An arginine on a target loop marked one end of the site, with an aspartate-bearing strand and several hydrophobic side chains lying further along. The target was a DUF6036 domain-containing protein from Thermoleophilia, and its partner a 68-residue minibinder. All structures and binding effects here were computed, not measured.

Target sequence: MNDFASALRDLNDAQIRYVIVGGLAVIRHGAVRATKDIDAAVAMDAENLSRLDALVGRWAATNPDGTPLRTKELPAGGVLALRTRHCLVDILSAQLLPAPFDDVLARSDVKRIDGVKAPICSFADLVAMKRATGRGSDELDLERLSEAHGGLPGDPP

Starting binder: SILGRRFKNREEMKAFLYRYFGEEEEEEGDDEEARFRTKNTLLEVLRKERGMLSEEDVKKIALRFIFR

Co-folded model of the target and the binder:
């Protein structure tokens, strides 16, 4: 059971600086597909990481071995893969973005996901991230996005 | 050693990780619980092997197998 709305509300209420990427961003840019988790890239400033650490504690998120998770692992260019009471959430270091966090956020569009406002990465930034992975499912996402937008950034006419 | 393996160098480890986790991804399909376990195994490997893997390698591997 995936309660994306509650997880996004928690991010917003905790004033986490983030941008939605991955499957939810693909859907919000017009591709038809399902997704199973929230992928959120987060700003890496100390204040944001402190707010995020408190939220992860409130989510009672743990490592697979049951130990408490800490956001200290993010600065190593990493990801926190969280099982929360609402849904699965991947917290990505902003270092994984195709440009500095503030630039990606400035280009983002605030849209509703299950009734909750969230910043969705721009089409160009999403395409850049999908092209970097080389995964077969990302190729299908790129095809769907191309159909929805009449092409991709950087493609010939 | 990781996953029962030892590696001579960074390139050998990278090739193994791409192959191993690529095969896990194919076998898992839509099994959400298996995907979550594999994702966390990869993240633990990346934490443990920072000395051998570059920061750029860690980022690329994480992006390839975690970012959906």
């Amino acid at each position: 059971m995936n309660d994306f709305a509650s997880a996004l509300r928690d991010l917003n209420d905790a004033q986490i600086r983030y941008v939605i990427v991955g499957g939810l961003a693909v859907i919000r840019h017009g591709a038809v597909r399902a997704t199973k988790d929230i992928d959120a890239a987060v700003a890496m400033d100390a204040e944001n990481l402190s707010r995020l650490d408190a939220l992860v504690g409130r989510w009672a998120a743990t490592n697979p071995d049951g130990t408490p998770l800490r956001t200290k692992e993010l600065p190593a260019g990493g990801v926190l893969a969280l099982r929360t009471r609402h849904c699965l959430v991947d917290i990505l270091s902003a270092q994984l973005l195709p440009a500095p966090f503030d630039d990606v956020l400035a280009r983002s569009d605030v849209k509703r996901i299950d009734g909750v406002k969230a910043p969705i990465c721009s089409f160009a930034d999403l395409v850049a991230m999908k092209r970097a992975t080389g995964r077969g499912s990302d190729e299908l996402d790129l095809e769907r996005l191309s159909e929805a937008h009449g092409g991709l950034p950087g493609d010939p006419p | 050693s990781i996953l029962g393996r030892r590696f001579k160098n960074r390139e050998e480890m990278k090739a193994f990780l791409y192959r191993y986790f690529g095969e896990e991804e194919e076998e898992e399909g839509d099994d959400e619980e298996a995907r979550f376990r594999t994702k966390n195994t990869l993240l633990e490997v990346l934490r443990k092997e920072r000395g051998m893997l570059s920061e750029e390698d860690v980022k690329k591997i994480a992006l390839r197998f975690i970012f959906r």

The binder's second helix lay along the target's Ala81 to Arg83, and its third reached toward Met129 and Arg135. Each variant was built on the incumbent, the best design so far, and every edited residue was the binder's.

Lysine in place of Glu33 and Arg47, with tyrosine in place of Phe36 and Arg64, shifted predicted binding unfavorably. The variant could not be placed reliably on the target. Glu33 had formed a salt bridge with the target's Arg83, so reversing its charge plausibly brought repulsion. The starting design stayed.

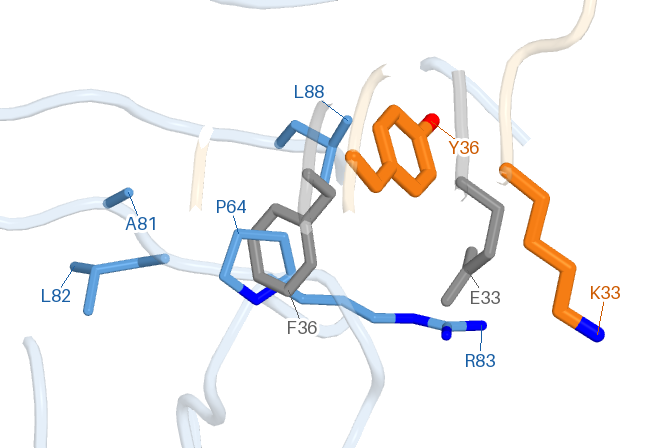
Tyrosine for Phe36 and lysine for Glu33 near the target's Leu82, Arg83 and Leu88, with old side chains gray, new ones orange and target residues blue. Here and below, any dashes link polar atoms that lie close in one sampled model; a bond that most other predictions lack is treated as absent in the text.

Engineered into the incumbent, glutamine in place of Asp30, aspartate in place of Leu63, tryptophan in place of Phe65 and glycine in place of Arg68 loosened modelled binding. The pose became uncertain, and the edits were dropped. Leu63 had rested against the target's Leu96, a greasy neighbor that probably suited a carboxylate poorly.

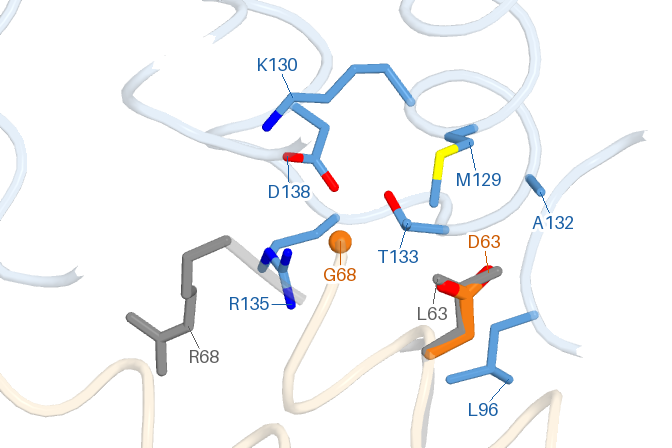
Glycine for Arg68 and aspartate for Leu63, laid onto the earlier pose, near the target's Leu96, Lys130 and Arg135.

For tyrosine in place of Arg64 alone, predicted binding was higher. Arginine had put a positive charge beside the target's Arg135. Tyrosine gave up a backbone hydrogen bond but still lay against the target's Thr133 and Arg135, and the binder's Tyr18 also met that arginine. Exchanging repulsion for an aromatic face likely helped, and this variant became the incumbent.

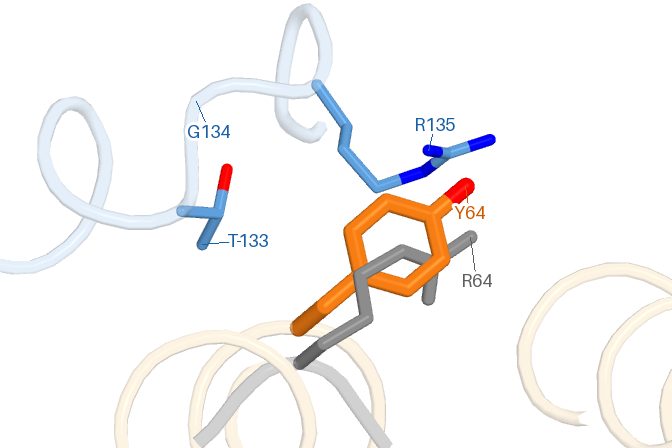
Tyrosine for Arg64 beside the target's Thr133 and Arg135.

Within the binder, tryptophan in place of Phe36 and leucine in place of Phe67 increased its predicted affinity. The larger indole kept contact with the target's Arg83 and Leu88, reached Asn63 and Pro64, and hydrogen-bonded to the backbone of Ala81, which phenylalanine's ring cannot do. Leucine stayed on the target's Val21, trading Gly22 and Met129 for Asp39 and Leu92. Both edits were kept, their contributions unseparated.

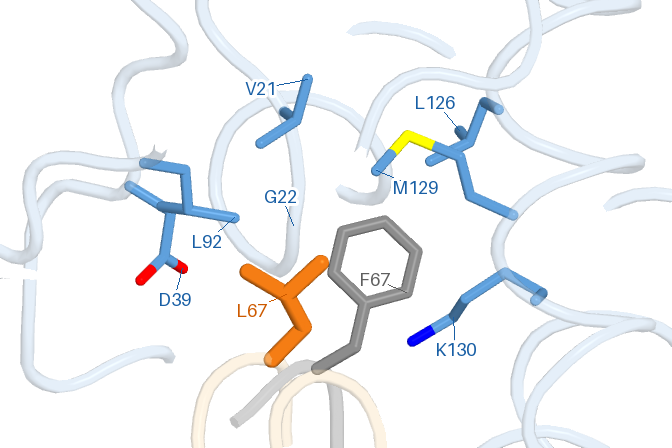
Leucine for Phe67 among the target's Val21, Asp39, Leu92 and Met129.

Alanine in place of Met13, aspartate in place of Gly22, isoleucine in place of Glu32 and leucine in place of Ala62 shifted computed binding favorably. Leu62 reached the target's Val79 and Leu96, where alanine had made no lasting contact, and Ile32 touched the target's Lys36 as well as Leu88. The other positions stayed off the interface. Added hydrophobic contact was a likely explanation, and all four edits went forward.

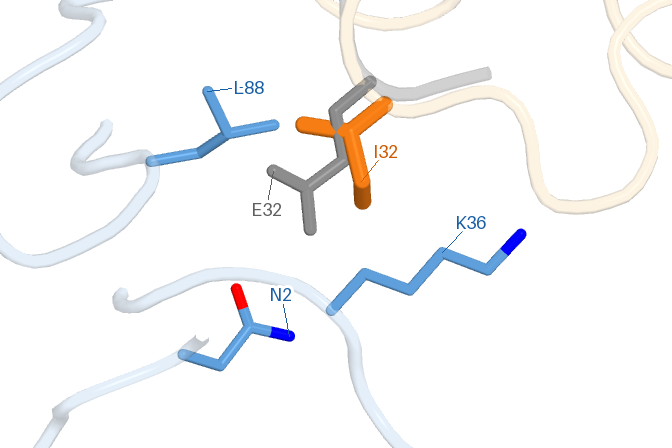
Isoleucine for Glu32 near the target's Lys36 and Leu88.

Engineered together, arginine in place of Ile32, threonine in place of Lys59, glutamate in place of Tyr64 and asparagine in place of Arg68 greatly loosened predicted binding. No dependable pose emerged, and the incumbent stood. Arg32 may have been repelled by the target's Lys36, while glutamate removed the ring that had covered the target's Thr133 and Arg135.

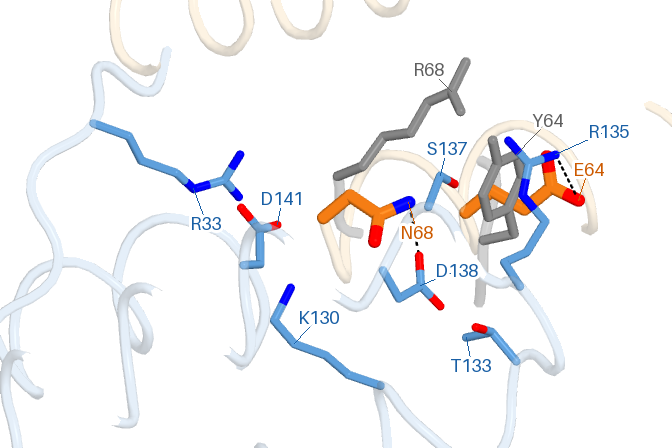
Glutamate for Tyr64 and asparagine for Arg68 near the target's Thr133, Arg135 and Asp138.

For leucine in place of Ile32 and alanine in place of Arg37, modelled binding was about steady. Leucine made the same contacts with the target's Lys36 and Leu88. Alanine lost a hydrogen bond to the backbone of the target's Pro64, which therefore seemed dispensable. Neither edit was adopted.

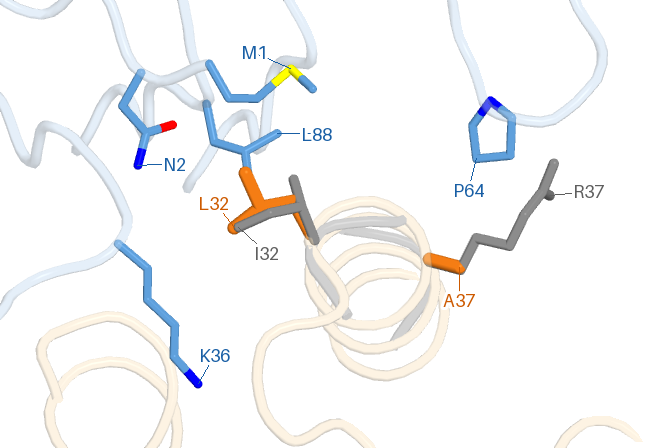
Leucine for Ile32 and alanine for Arg37 near the target's Lys36, Pro64 and Leu88.

Serine in place of Gly4, methionine in place of Glu25, alanine in place of Val45 and leucine in place of Met52 increased the binder's predicted affinity. None of these positions consistently touched the target before or after. Elsewhere, Tyr64 gained contact with the target's Asp138, and Leu67 lost a backbone hydrogen bond to the target's Lys130. The contacts did not explain the gain, but all four edits were carried forward.

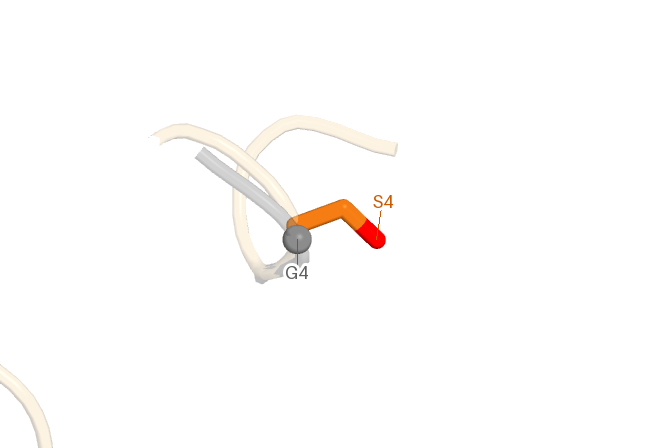
Serine for Gly4, with no target residue close enough to draw.

Glutamate in place of Asp30, glycine in place of Glu33, leucine in place of Lys59 and valine in place of Tyr64 shifted predicted binding very unfavorably. The arrangement of the complex was unclear, and the variant was discarded. Glycine removed the charge paired with the target's Arg83 and may have destabilized the binder's helix. Valine could not offer tyrosine's hydrogen bond to the backbone of the target's Ser137.

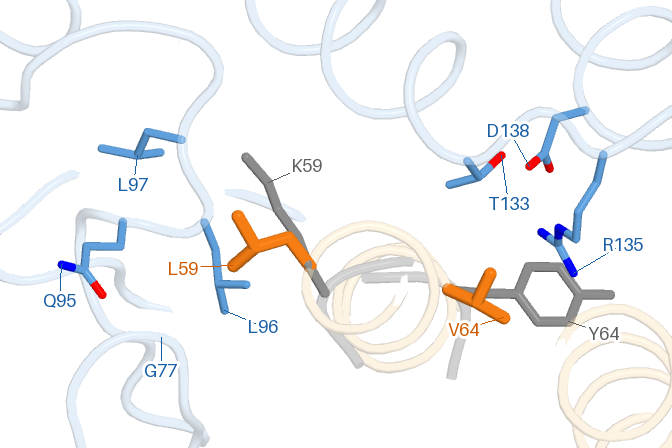
Valine for Tyr64 and leucine for Lys59 near the target's Leu96, Thr133 and Arg135.

Engineered into the incumbent, leucine in place of Ile32, phenylalanine in place of Asn40 and Tyr64, and isoleucine in place of Leu67 sharply loosened computed binding. With no trustworthy pose, the cause was uncertain, though Leu32 had been tolerated earlier. The phenylalanines lacked the polar groups suited to the target backbone at Ala81 and Ser137, and isoleucine's branching may have fitted poorly by the target's Val21. Nothing was kept.

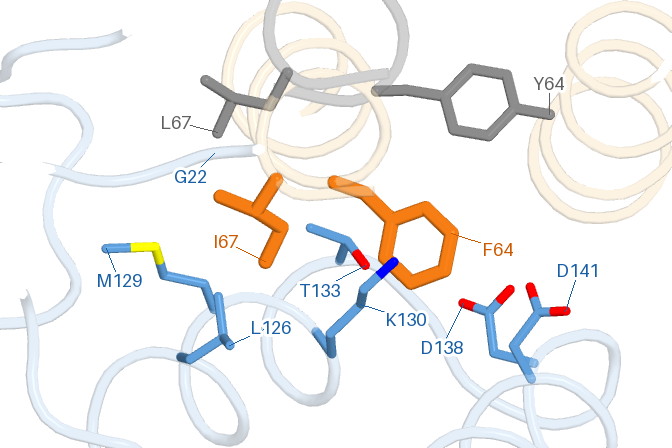
Isoleucine for Leu67 and phenylalanine for Tyr64 near the target's Gly22, Met129 and Thr133.

For leucine in place of Arg68 alone, predicted binding was lower. Either side chain only grazed the target, but neighboring contacts slipped: Leu62, Tyr64 and Leu67 let go of the target's Leu96, Asp138 and Val21, respectively. The terminal arginine may have helped seat the third helix near this polar patch, and it was retained.

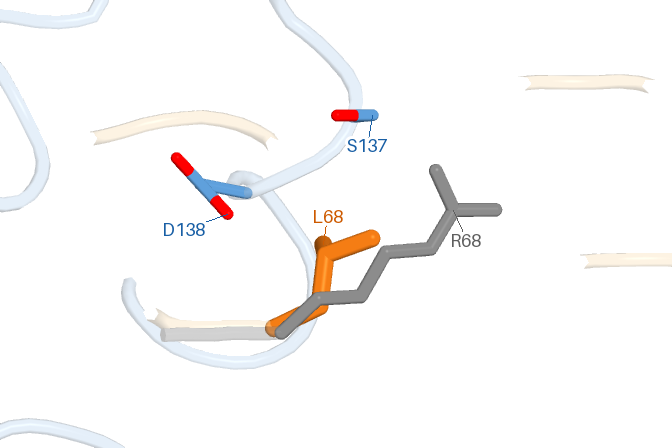
Leucine for Arg68 near the target's Ser137 and Asp138.

Within the binder, aspartate in place of Glu33 and isoleucine in place of Leu43 scarcely altered its expected affinity. The shorter acid still paired with the target's Arg83, and isoleucine still met the target's Val79. Conserving the chemistry apparently sufficed, and the incumbent was unchanged.

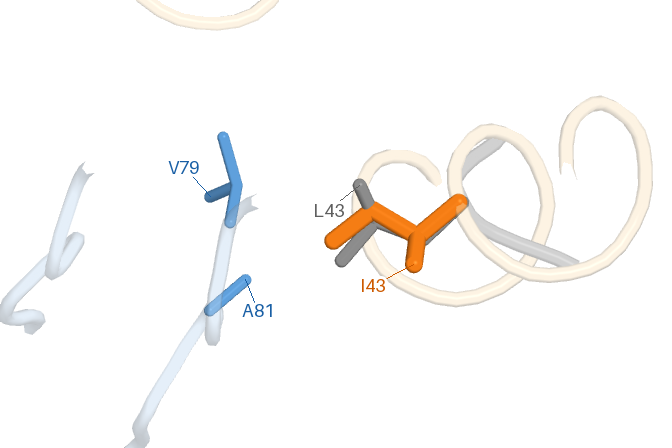
Isoleucine for Leu43 beside the target's Val79 and Ala81.

Glutamate in place of Asp30, isoleucine in place of Arg37, and phenylalanine in place of Leu43 and Arg68 shifted modelled binding far in the unfavorable direction. The binder's position could not be settled, and the edits were dropped. Phe43 may have crowded the target's Val79, and position 68 again lost its charge, but no single cause was isolated.

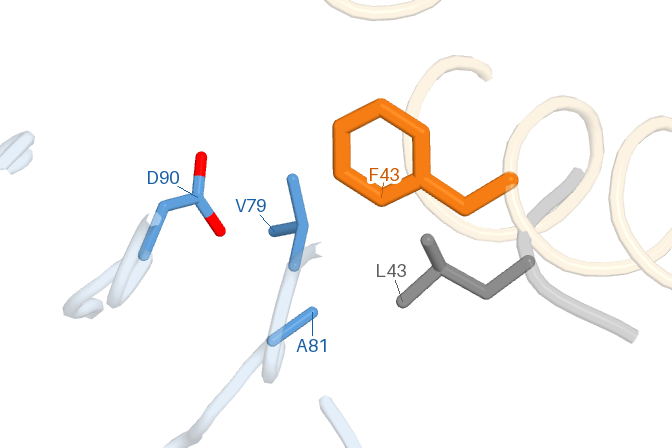
Phenylalanine for Leu43 near the target's Val79, Ala81 and Asp90.

Engineered in alone, glutamine in place of Asn40 roughly preserved predicted binding. The longer amide still touched the target's Pro64 and hydrogen-bonded to the backbone of Ala81, suggesting some latitude in length. Asn40 stayed.

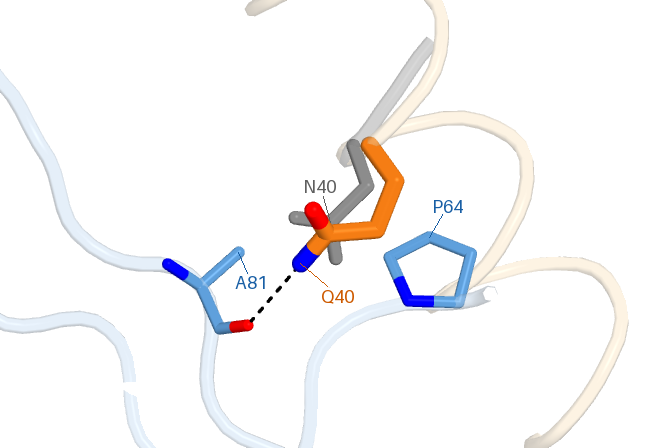
Glutamine for Asn40 beside the target's Pro64 and Ala81.

For isoleucine in place of Glu33 and Leu62, tyrosine in place of Leu63 and valine in place of Ile66, computed binding was much lower. Ile62 kept leucine's contacts, and Tyr63 gained a hydrogen bond to the backbone of the target's Leu96 and contact with Met129 and Ala132. However, the salt bridges to the target's Arg83 and Lys36 vanished, and the shorter Val66 only brushed the target's Val79 and Asp90. These losses probably outweighed the gains, and the incumbent remained.

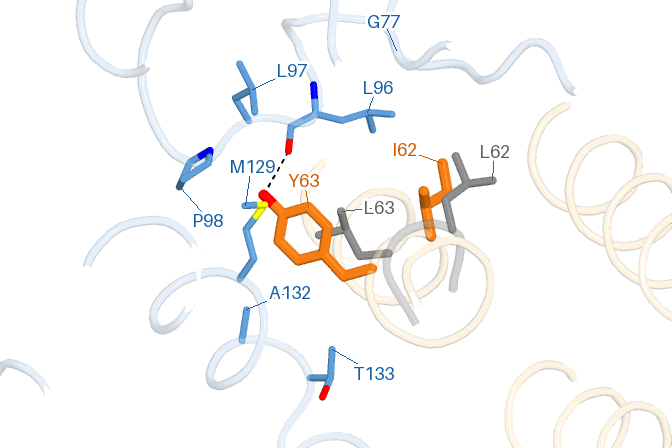
Tyrosine for Leu63 and isoleucine for Leu62 near the target's Leu96, Met129 and Ala132.

Alanine in place of Arg35 and histidine in place of Tyr64 did not appreciably alter the binder's predicted affinity. Histidine's ring still lay against the target's Thr133 and Arg135, and it hydrogen-bonded to Asp138. Alanine gave up a salt bridge to the target's Asp37, a loss that new backbone hydrogen bonds from the binder's last residues may have offset. Neither edit was kept.

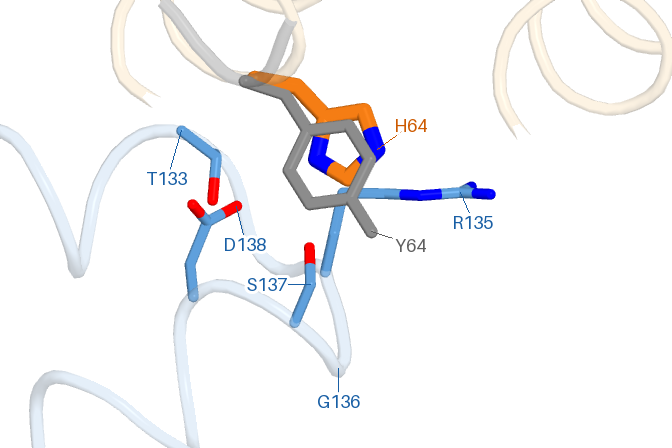
Histidine for Tyr64 near the target's Thr133, Arg135 and Asp138.

Glutamate in place of Ile32, restoring the starting residue, left predicted binding about where it was. It still touched the target's Leu88 and hydrogen-bonded to Asn2, while several contacts with the target's Lys36 were lost. In hindsight, Leu62 looked a likelier source than Ile32 of their shared gain, although it was never tested alone. Ile32 stayed.

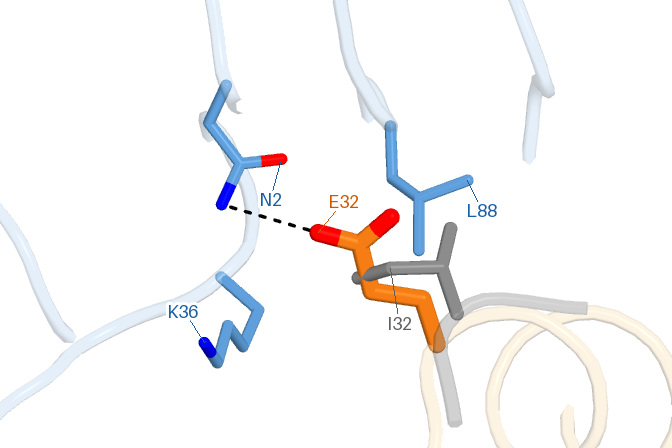
Glutamate for Ile32 near the target's Asn2, Lys36 and Leu88.

The best design was thus the incumbent formed when Ser4, Met25, Ala45 and Leu52 joined the earlier Ala13, Asp22, Ile32, Trp36, Leu62, Tyr64 and Leu67. Its interface was confidently modelled, and its predicted binding far exceeded that of the start.

Final binder: SILSRRFKNREEAKAFLYRYFDEEMEEEGDDIEARWRTKNTLLEALRKERGLLSEEDVKKILLYFILR

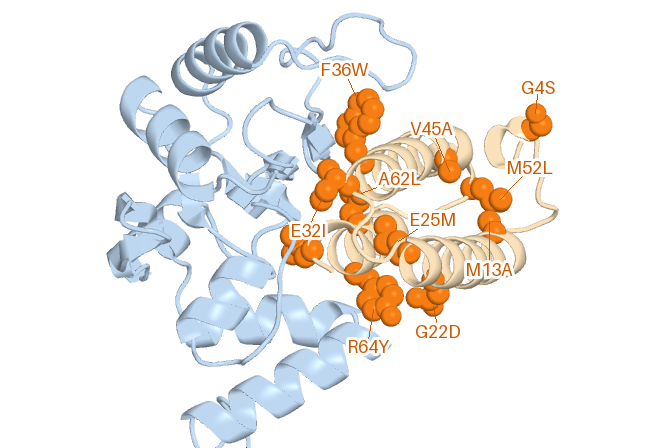
The final complex, with the target pale blue, the binder pale orange and side chains that differ from the start as orange spheres.

On the binder's second helix, the predictions favored an acid at position 33 for the target's Arg83, tryptophan at 36 and an amide at 40 for the target's Ala81 backbone, and leucine or isoleucine at 43 for the target's Val79. The binder's Lys39 paired with the target's Asp37 and Asp90 but was never edited. Positions 32, 35 and 37 appeared more forgiving.

On the third helix, they favored aliphatic side chains at 62, 66 and 67 for the target's Val79, Leu96, Val21 and Leu92. Position 64 suited a ring able to hydrogen-bond, tyrosine or histidine, against the target's Arg135, and the terminal Arg68 was worth keeping. Variants with single edits argued against arginine at 64 and leucine at 68. Less certainly, because other edits came along, the predictions disfavored removing the acid at 33 or placing aspartate at 63, phenylalanine at 40 or 43, or valine at 66.